Designing a minibinder against a Roseibacillus lipoprotein

Target, a Roseibacillus lipoprotein or possibly one domain of it: MKPIVWLAGLALVGASCSSHERLEVKQFTVRAADPEWSDELMVRGEIQKRLYGAVSEEERQARRGQYYSARWRVDPAAGPIRVTFQYRQAATGSQVRALVQDIVPQAETGVAEFQIAGEAYQKGGRVLAWRTTLEQGDQLLGEKKSFLWE

Starting minibinder, 69 residues: QNYSYLPIVDDEAVRRAEAAGDPYVEVILIQRDERTGRERRVRPRVRREKTDELKNLPDEEKEALVAAN

Co-folded model of the target and the binder:
Amino acid sequence: MKPIVWLAGLALVGASCSSHERLEVKQFTVRAADPEWSDELMVRGEIQKRLYGAVSEEERQARRGQYYSARWRVDPAAGPIRVTFQYRQAATGSQVRALVQDIVPQAETGVAEFQIAGEAYQKGGRVLAWRTTLEQGDQLLGEKKSFLWE
Amino acid sequence: QNYSYLPIVDDEAVRRAEAAGDPYVEVILIQRDERTGRERRVRPRVRREKTDELKNLPDEEKEALVAAN
Repeated sequence: MKPIVWLAGLALVGASCSSHERLEVKQFTVRAADPEWSDELMVRGEIQKRLYGAVSEEERQARRGQYYSARWRVDPAAGPIRVTFQYRQAATGSQVRALVQDIVPQAETGVAEFQIAGEAYQKGGRVLAWRTTLEQGDQLLGEKKSFLWE
Repeated sequence: QNYSYLPIVDDEAVRRAEAAGDPYVEVILIQRDERTGRERRVRPRVRREKTDELKNLPDEEKEALVAAN
């Protein structure tokens, strides 16, 4: 009978240090040239159409791009927060663009998501450098920068 | 598309950039095509103080280095 050992083991896994940061940013890319993606997507598109629905070629192209998840930690009683995602792209030279989310936090933690996909990705290309900031009132609570951000 | 990336930093090159007052240094990034075993060398310029970060840099950021050339 070992139900207690089970519970103790699970609790230790849940205490990872990543939850201590005020701002954490993760990135993933949806690519056109992934061999598994290109072949299986065409087959999956037909299967989804028959069994689960459809993913059209137009929709597939619109999903190509880069996706960012900005996990934040704040005191929700200290007021609204602003999460700003600044970026430069391969085809836009030194031009910096920004996406902004204003949030009234309902909990100590949450996620703001940003994407550079569809027309923004097709015209501007790959994001080369980015900077994400977390602000509450006039205070900068967190800042993350990609390797190439200057 | 199924690439791995190996950064190579020459410490002498870093010292030369520092002596010249250049905030950047040229590094080598070896891009290996894991399907064929073929390699390509890219020589991006990076900030001198960031060269130690390269070996633990996520693949997404190494791809940005290649694209920035």

The target site combines strand residues Gln27, Phe28, Thr29, Leu128 and Trp130 with loop residues Arg31, Arg126, Val127 and Ser146 through Glu150. The starting binder gathers Val46, Lys50, Glu53, Leu54 and Leu57 around the target's Phe147, while its third helix meets Gln27, Thr29, Leu128, both arginines and Ser146 through Leu148.

All structures and outcomes here come from computation, not experiment. Every substitution is in the binder, and each variant is built from and compared with the best design so far.

1. Does the E53Y/A68L variant retain less affinity than the starting design? Prediction: yes, far less. Glu53 originally rests against target Phe147, and Ala68 against target Leu128. Both replacements are bulkier and the variant finds no reliable placement, so crowding at either spot is plausible.

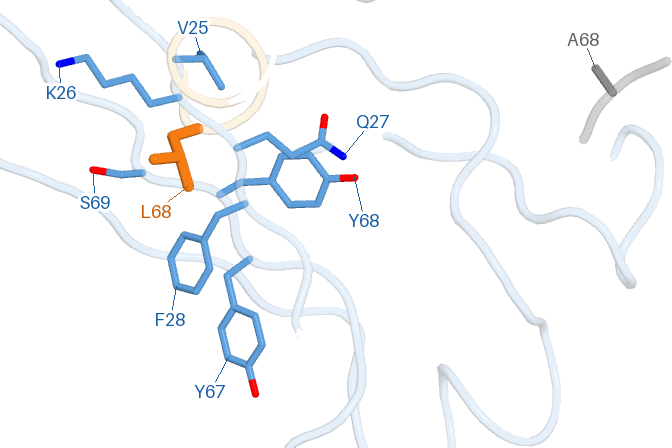
A68L, overlaid on the earlier pose near target Val25 to Phe28 and Tyr67 to Ser69, with the old side chain gray, the new one orange and target residues blue. Here and below, any dashes link polar atoms that lie close in one sampled model; some don't hold up in repeat predictions, and the text doesn't count them.

2. Which direction does affinity move with Q1M/L57M? Prediction: sharply downward. Gln1 only grazes target Asp34, whereas Leu57 lies against target Phe147. No dependable complex emerges, perhaps because flexible methionine fits the ring less well than branched leucine.

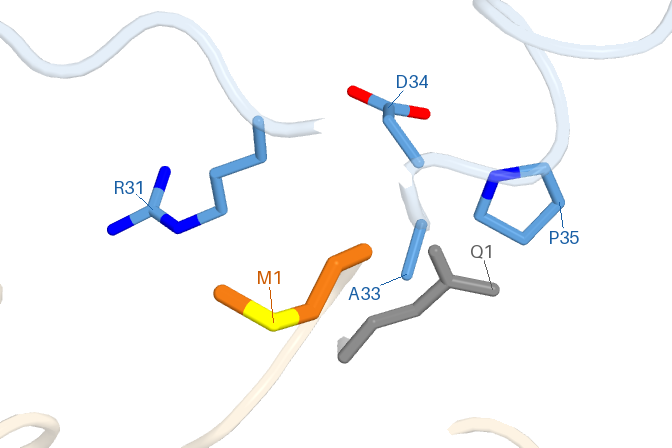
Q1M, overlaid on the earlier pose near target Arg31, Ala33, Asp34 and Pro35.

3. What is the call on Q1D/E61K: keep, cut or indifferent? Prediction: cut; binding worsens. Glu61 touches target Ser146 and hydrogen-bonds to the backbone of Phe147. The variant adopts a different pose, where neither new residue holds a steady contact. Lysine cannot accept a hydrogen bond as glutamate can, which may explain the shift.

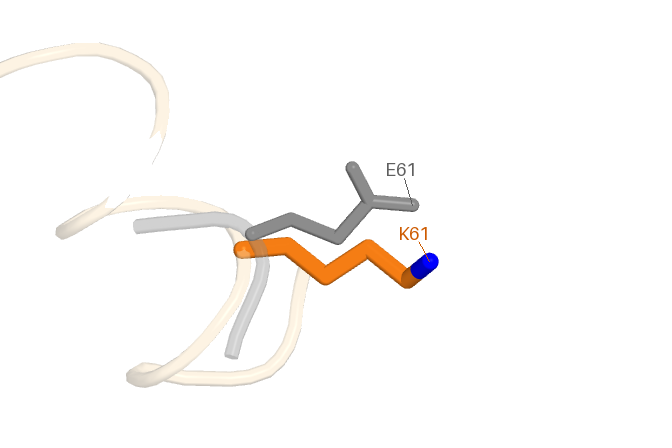
E61K, with the old binder overlaid on the new pose and no target residue near enough to draw.

4. Does L54I/E60D retain less affinity than the best design so far? Prediction: no, about the same. Ile54 meets target Phe147 as leucine does. Asp60 preserves glutamate's contact with target Gln27 and hydrogen bonds with Thr29 and Arg126, while the salt bridge moves from Arg126 to Arg31. These conservative changes appear tolerated but are not carried forward.

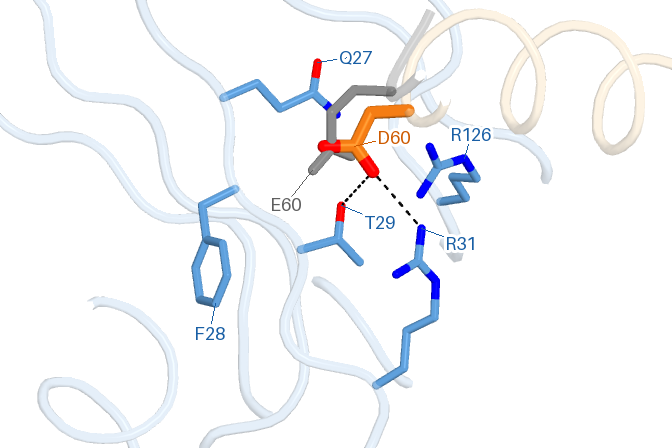
E60D beside target Gln27, Phe28, Thr29, Arg31 and Arg126.

5. Which way does affinity move with E12A/D59V? Prediction: upward. Neither position, in the first and third helices respectively, steadily touches the target before or after. The pair removes negative charge, but the contacts do not explain the gain. This becomes the best design so far.

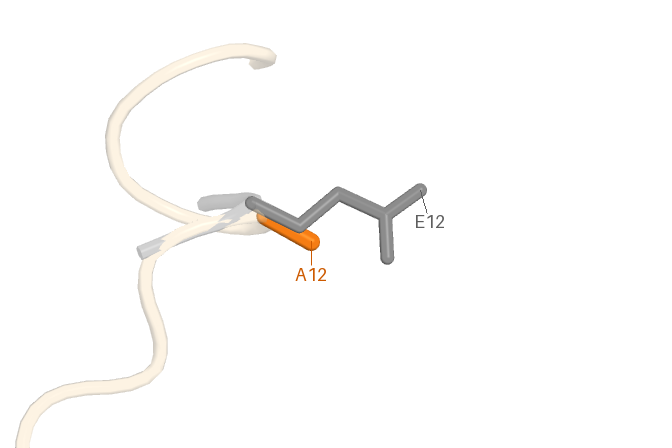
E12A, with no target residue near enough to draw.

6. Keep, cut or indifferent for E60V/A64Y? Prediction: cut; binding worsens greatly. In the best design so far, Glu60 leans on target Gln27 and Ala64 on target Leu128. The variant's placement is uncertain. Valine removes a polar group, and tyrosine may be too large for alanine's space.

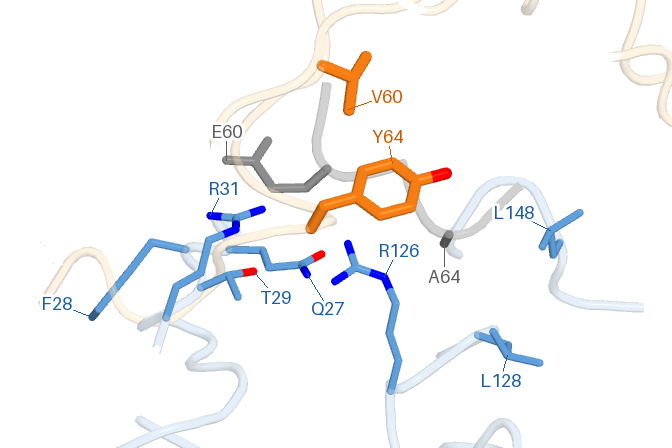
A64Y and E60V, overlaid on the earlier pose near target Gln27, Thr29, Arg126, Leu128 and Leu148.

7. Does E26D/K62Y retain less affinity? Prediction: no, it holds more. Neither position has a steady target contact in either design, but binder Leu65 gains a contact with target Leu148. An indirect adjustment of the third helix may be responsible. Both substitutions are carried forward.

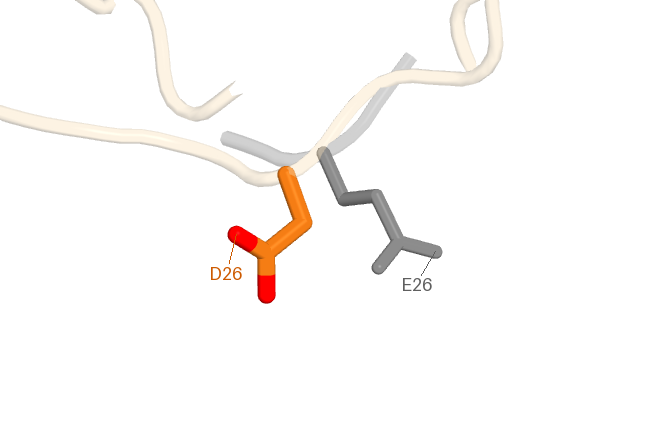
E26D, with no target residue close enough to show.

8. Where does affinity go with K50L/L57F? Prediction: steeply downward. Lys50 both lies along target Phe147 and hydrogen-bonds to its backbone, with Leu57 against the same residue. No convincing pose remains. Leucine cannot supply lysine's hydrogen bond, and a new ring at 57 may crowd the site.

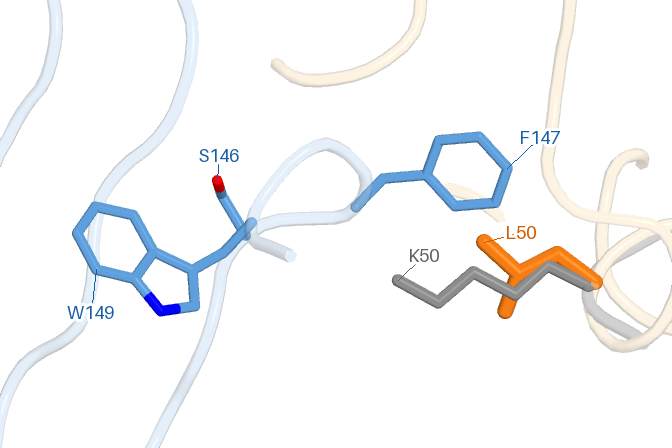
K50L, overlaid on the earlier pose near target Ser146, Phe147 and Trp149.

9. What is the call on K50E/E60R? Prediction: cut; binding is much weaker. Both charges reverse, and the complex cannot be placed confidently. Glutamate cannot replace Lys50 as a donor to the target's Phe147 backbone. Glu60 touches target Gln27 and has a backbone hydrogen bond with Arg126, whose positive charge may repel an arginine.

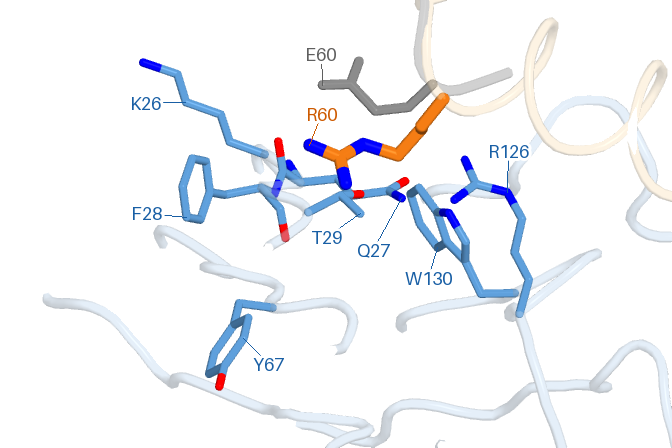
E60R, overlaid on the earlier pose near target Gln27, Thr29, Arg126 and Trp130.

10. Does V46F/L57F retain less affinity? Prediction: yes, much less. Val46 and Leu57 both help cradle target Phe147, and with rings in their place no reliable pose appears. Aromatic residues can stack favorably, but this pocket may lack room for them.

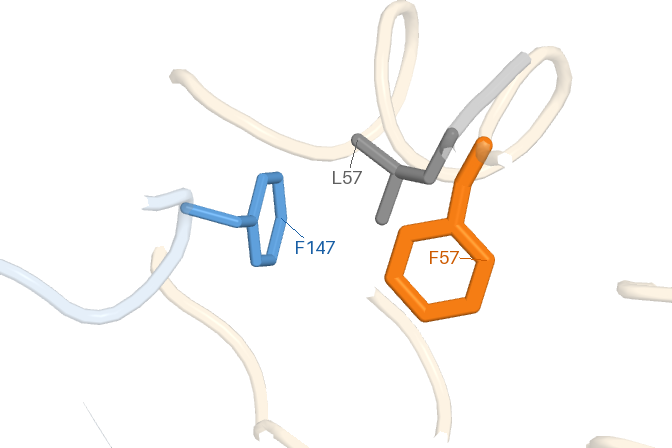
L57F, overlaid on the earlier pose next to target Phe147.

11. Which direction does affinity take with Y24W/E61P? Prediction: far downward. Tyr24 touches and hydrogen-bonds to target Glu150, while Glu61 meets target Ser146 and Phe147, bonding to the latter's backbone. The variant has no trustworthy placement. Tryptophan lacks tyrosine's hydroxyl, and proline removes a carboxylate and may distort the helix.

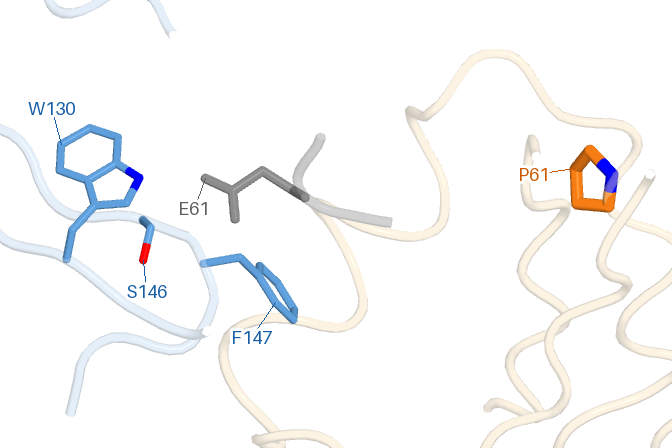
E61P, overlaid on the earlier pose near target Trp130, Ser146 and Phe147.

12. Keep, cut or indifferent for E18A/E39V? Prediction: indifferent; binding is roughly flat. Neither position steadily contacts the target before or after, although binder Gln1 now touches target Arg31. Removing acids away from the interface apparently does not always help, and the pair is left behind.

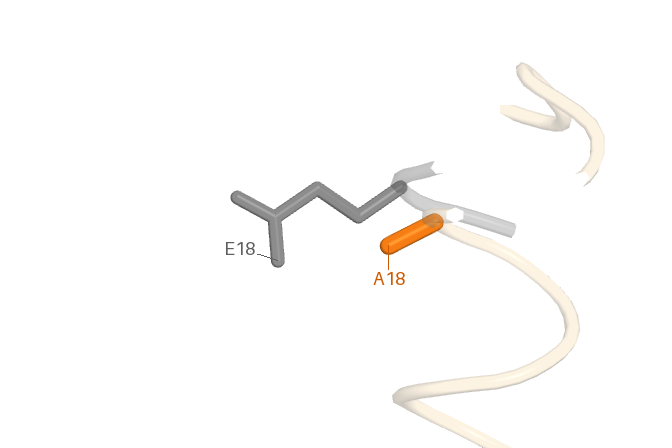
E18A, with no target residue within drawing range.

13. Does L57I/A68K retain less affinity? Prediction: yes, by a wide margin. Leu57's contact with target Phe147 and Ala68's with target Leu128 give way to an uncertain pose. Isoleucine branches differently from leucine, and lysine brings length and charge to a nonpolar contact; either could spoil the fit.

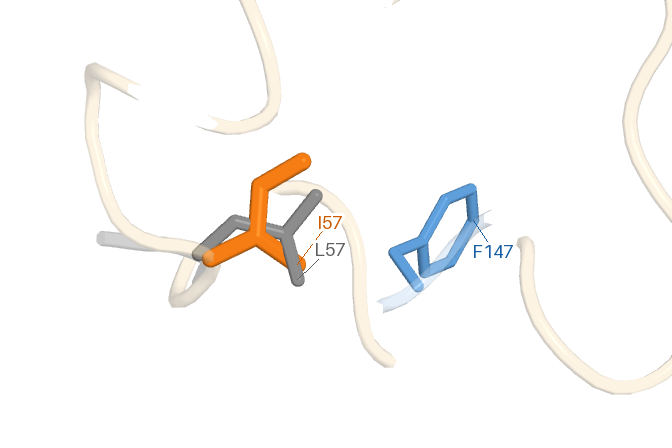
L57I, overlaid on the earlier pose beside target Phe147.

14. Which way does affinity move with E60K/L65F? Prediction: strongly downward. Glu60 sits against target Gln27 and Arg126, and Leu65 against target Phe147 and Leu148. No dependable complex forms in the model. Lysine may be repelled by the arginine, and phenylalanine may overfill leucine's space.

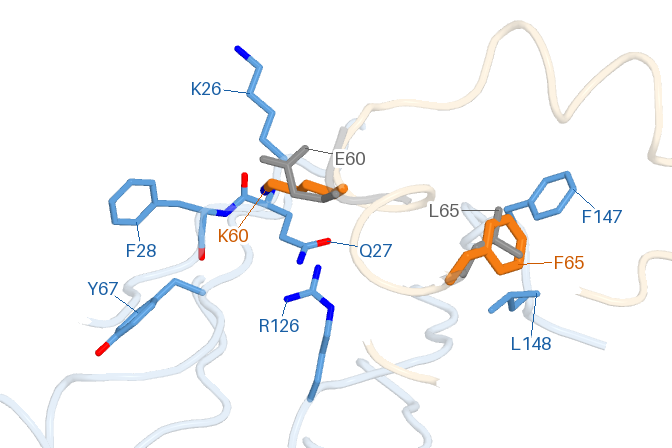
E60K and L65F, overlaid on the earlier pose near target Gln27, Arg126, Phe147 and Leu148.

15. What is the call on K50Q/E61K? Prediction: cut; binding falls sharply. Both original residues hydrogen-bond to the target's Phe147 backbone, and the variant lacks a convincing pose. Glutamine can donate a hydrogen bond but is shorter and uncharged. Its own effect is unclear, since E61K also appears in the third variant, which is predicted to bind less well.

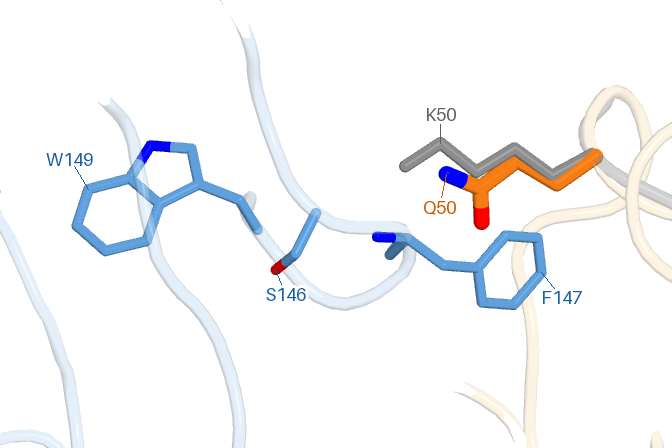
K50Q, overlaid on the earlier pose near target Ser146, Phe147 and Trp149.

16. Does E53D/E60M retain less affinity? Prediction: yes, far less. The placement becomes unreliable. Aspartate may be too short to reproduce Glu53's contact with target Phe147, while methionine removes Glu60's negative charge from beside target Gln27 and Arg126.

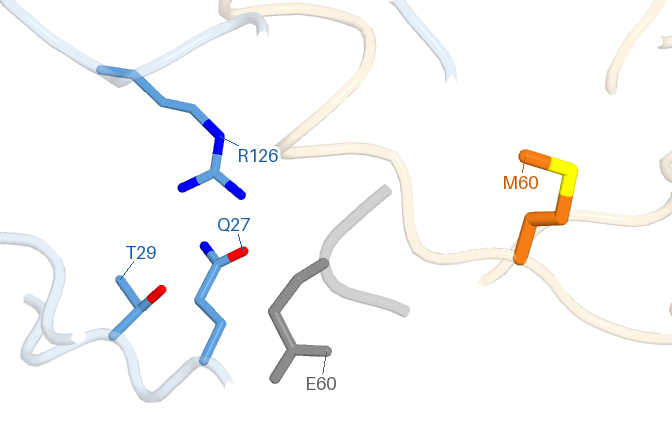
E60M, overlaid on the earlier pose near target Gln27, Thr29 and Arg126.

17. Where does affinity go with L6R/E60D? Prediction: upward. Position 6, in the first strand, has no steady target contact either way. Asp60 still touches target Gln27 and exchanges the backbone hydrogen bond with Arg126 for a hydrogen bond to Thr29, while binder Leu65 loses contact with target Phe147. The shorter acid may fit well, but E60D is neutral alongside L54I in the fourth variant, so it cannot take sole credit. Both substitutions are carried forward.

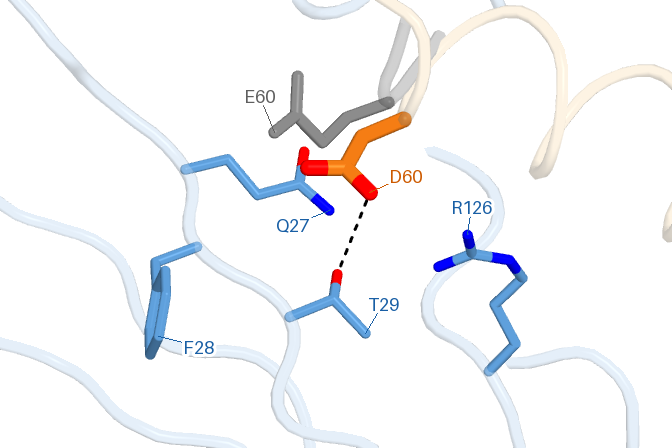
E60D beside target Gln27, Phe28, Thr29 and Arg126.

18. Keep, cut or indifferent for K50M/D60L? Prediction: cut; binding worsens greatly. No reliable pose survives. These nonpolar side chains roughly preserve size but cannot reproduce Lys50's hydrogen bond to the target's Phe147 backbone or Asp60's to target Thr29, suggesting that shape alone is insufficient.

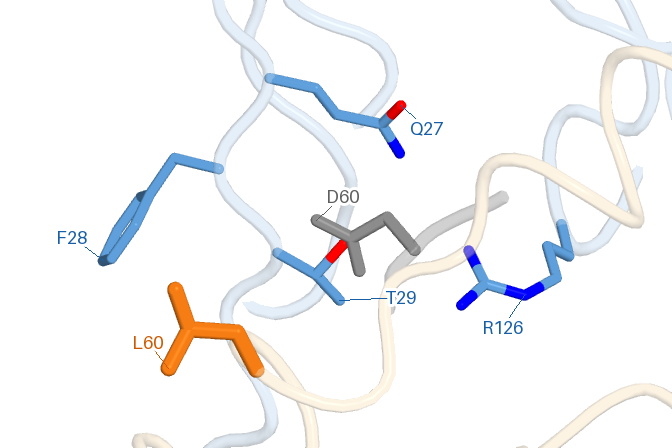
D60L, overlaid on the earlier pose near target Gln27, Phe28, Thr29 and Arg126.

19. Does K50F/A67G retain less affinity? Prediction: yes, much less. The variant's position on the target is uncertain. Phenylalanine cannot make Lys50's hydrogen bond to target Phe147. Ala67 only brushes target Arg126 and Leu128, but glycine could loosen the third helix.

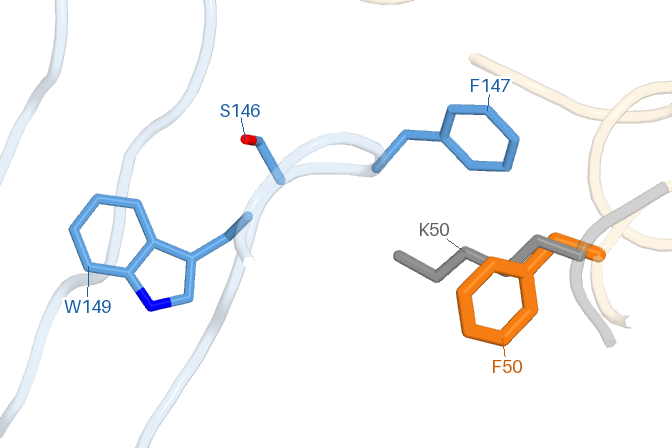
K50F near target Ser146, Phe147 and Trp149.

The best design overall is the seventeenth variant, carrying L6R/E12A/E26D/D59V/E60D/K62Y. It is predicted to bind far better than the start, with a confidently modelled interface.

Final sequence: QNYSYRPIVDDAAVRRAEAAGDPYVDVILIQRDERTGRERRVRPRVRREKTDELKNLPVDEYEALVAAN

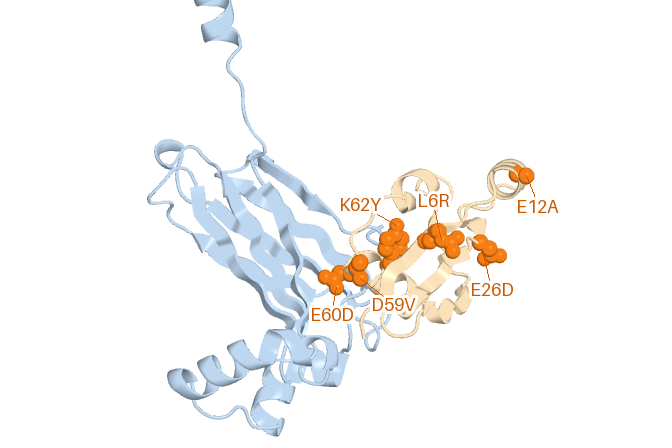
The final complex, with the target pale blue, the binder pale orange and side chains that differ from the start as orange spheres.

What does this target want from a binder? Because every variant changes a pair of residues, preferences at single positions are inferences. The predictions favor surrounding target Phe147 with aliphatic binder side chains: Val46, Leu57 and leucine or isoleucine at 54, supported by Glu53. They also favor Lys50 and Glu61 hydrogen-bonding to that target residue's backbone, and Tyr24 reaching target Glu150.

Along the binder's third helix, the predictions favor an acid at 60 beside target Gln27 and Thr29, and retain Glu63 paired with target Arg31 and Arg126. Small alanines at 64 and 68 suit target Leu128, and Leu65 meets target Leu148.

They disfavor variants that add bulk at these nonpolar contacts, replace Lys50, Leu57 or Glu61, or put a basic or nonpolar residue at 60. The predicted gains come with substitutions outside the direct interface, joined once by a conservative change of acid, while the core around target Phe147 stays intact.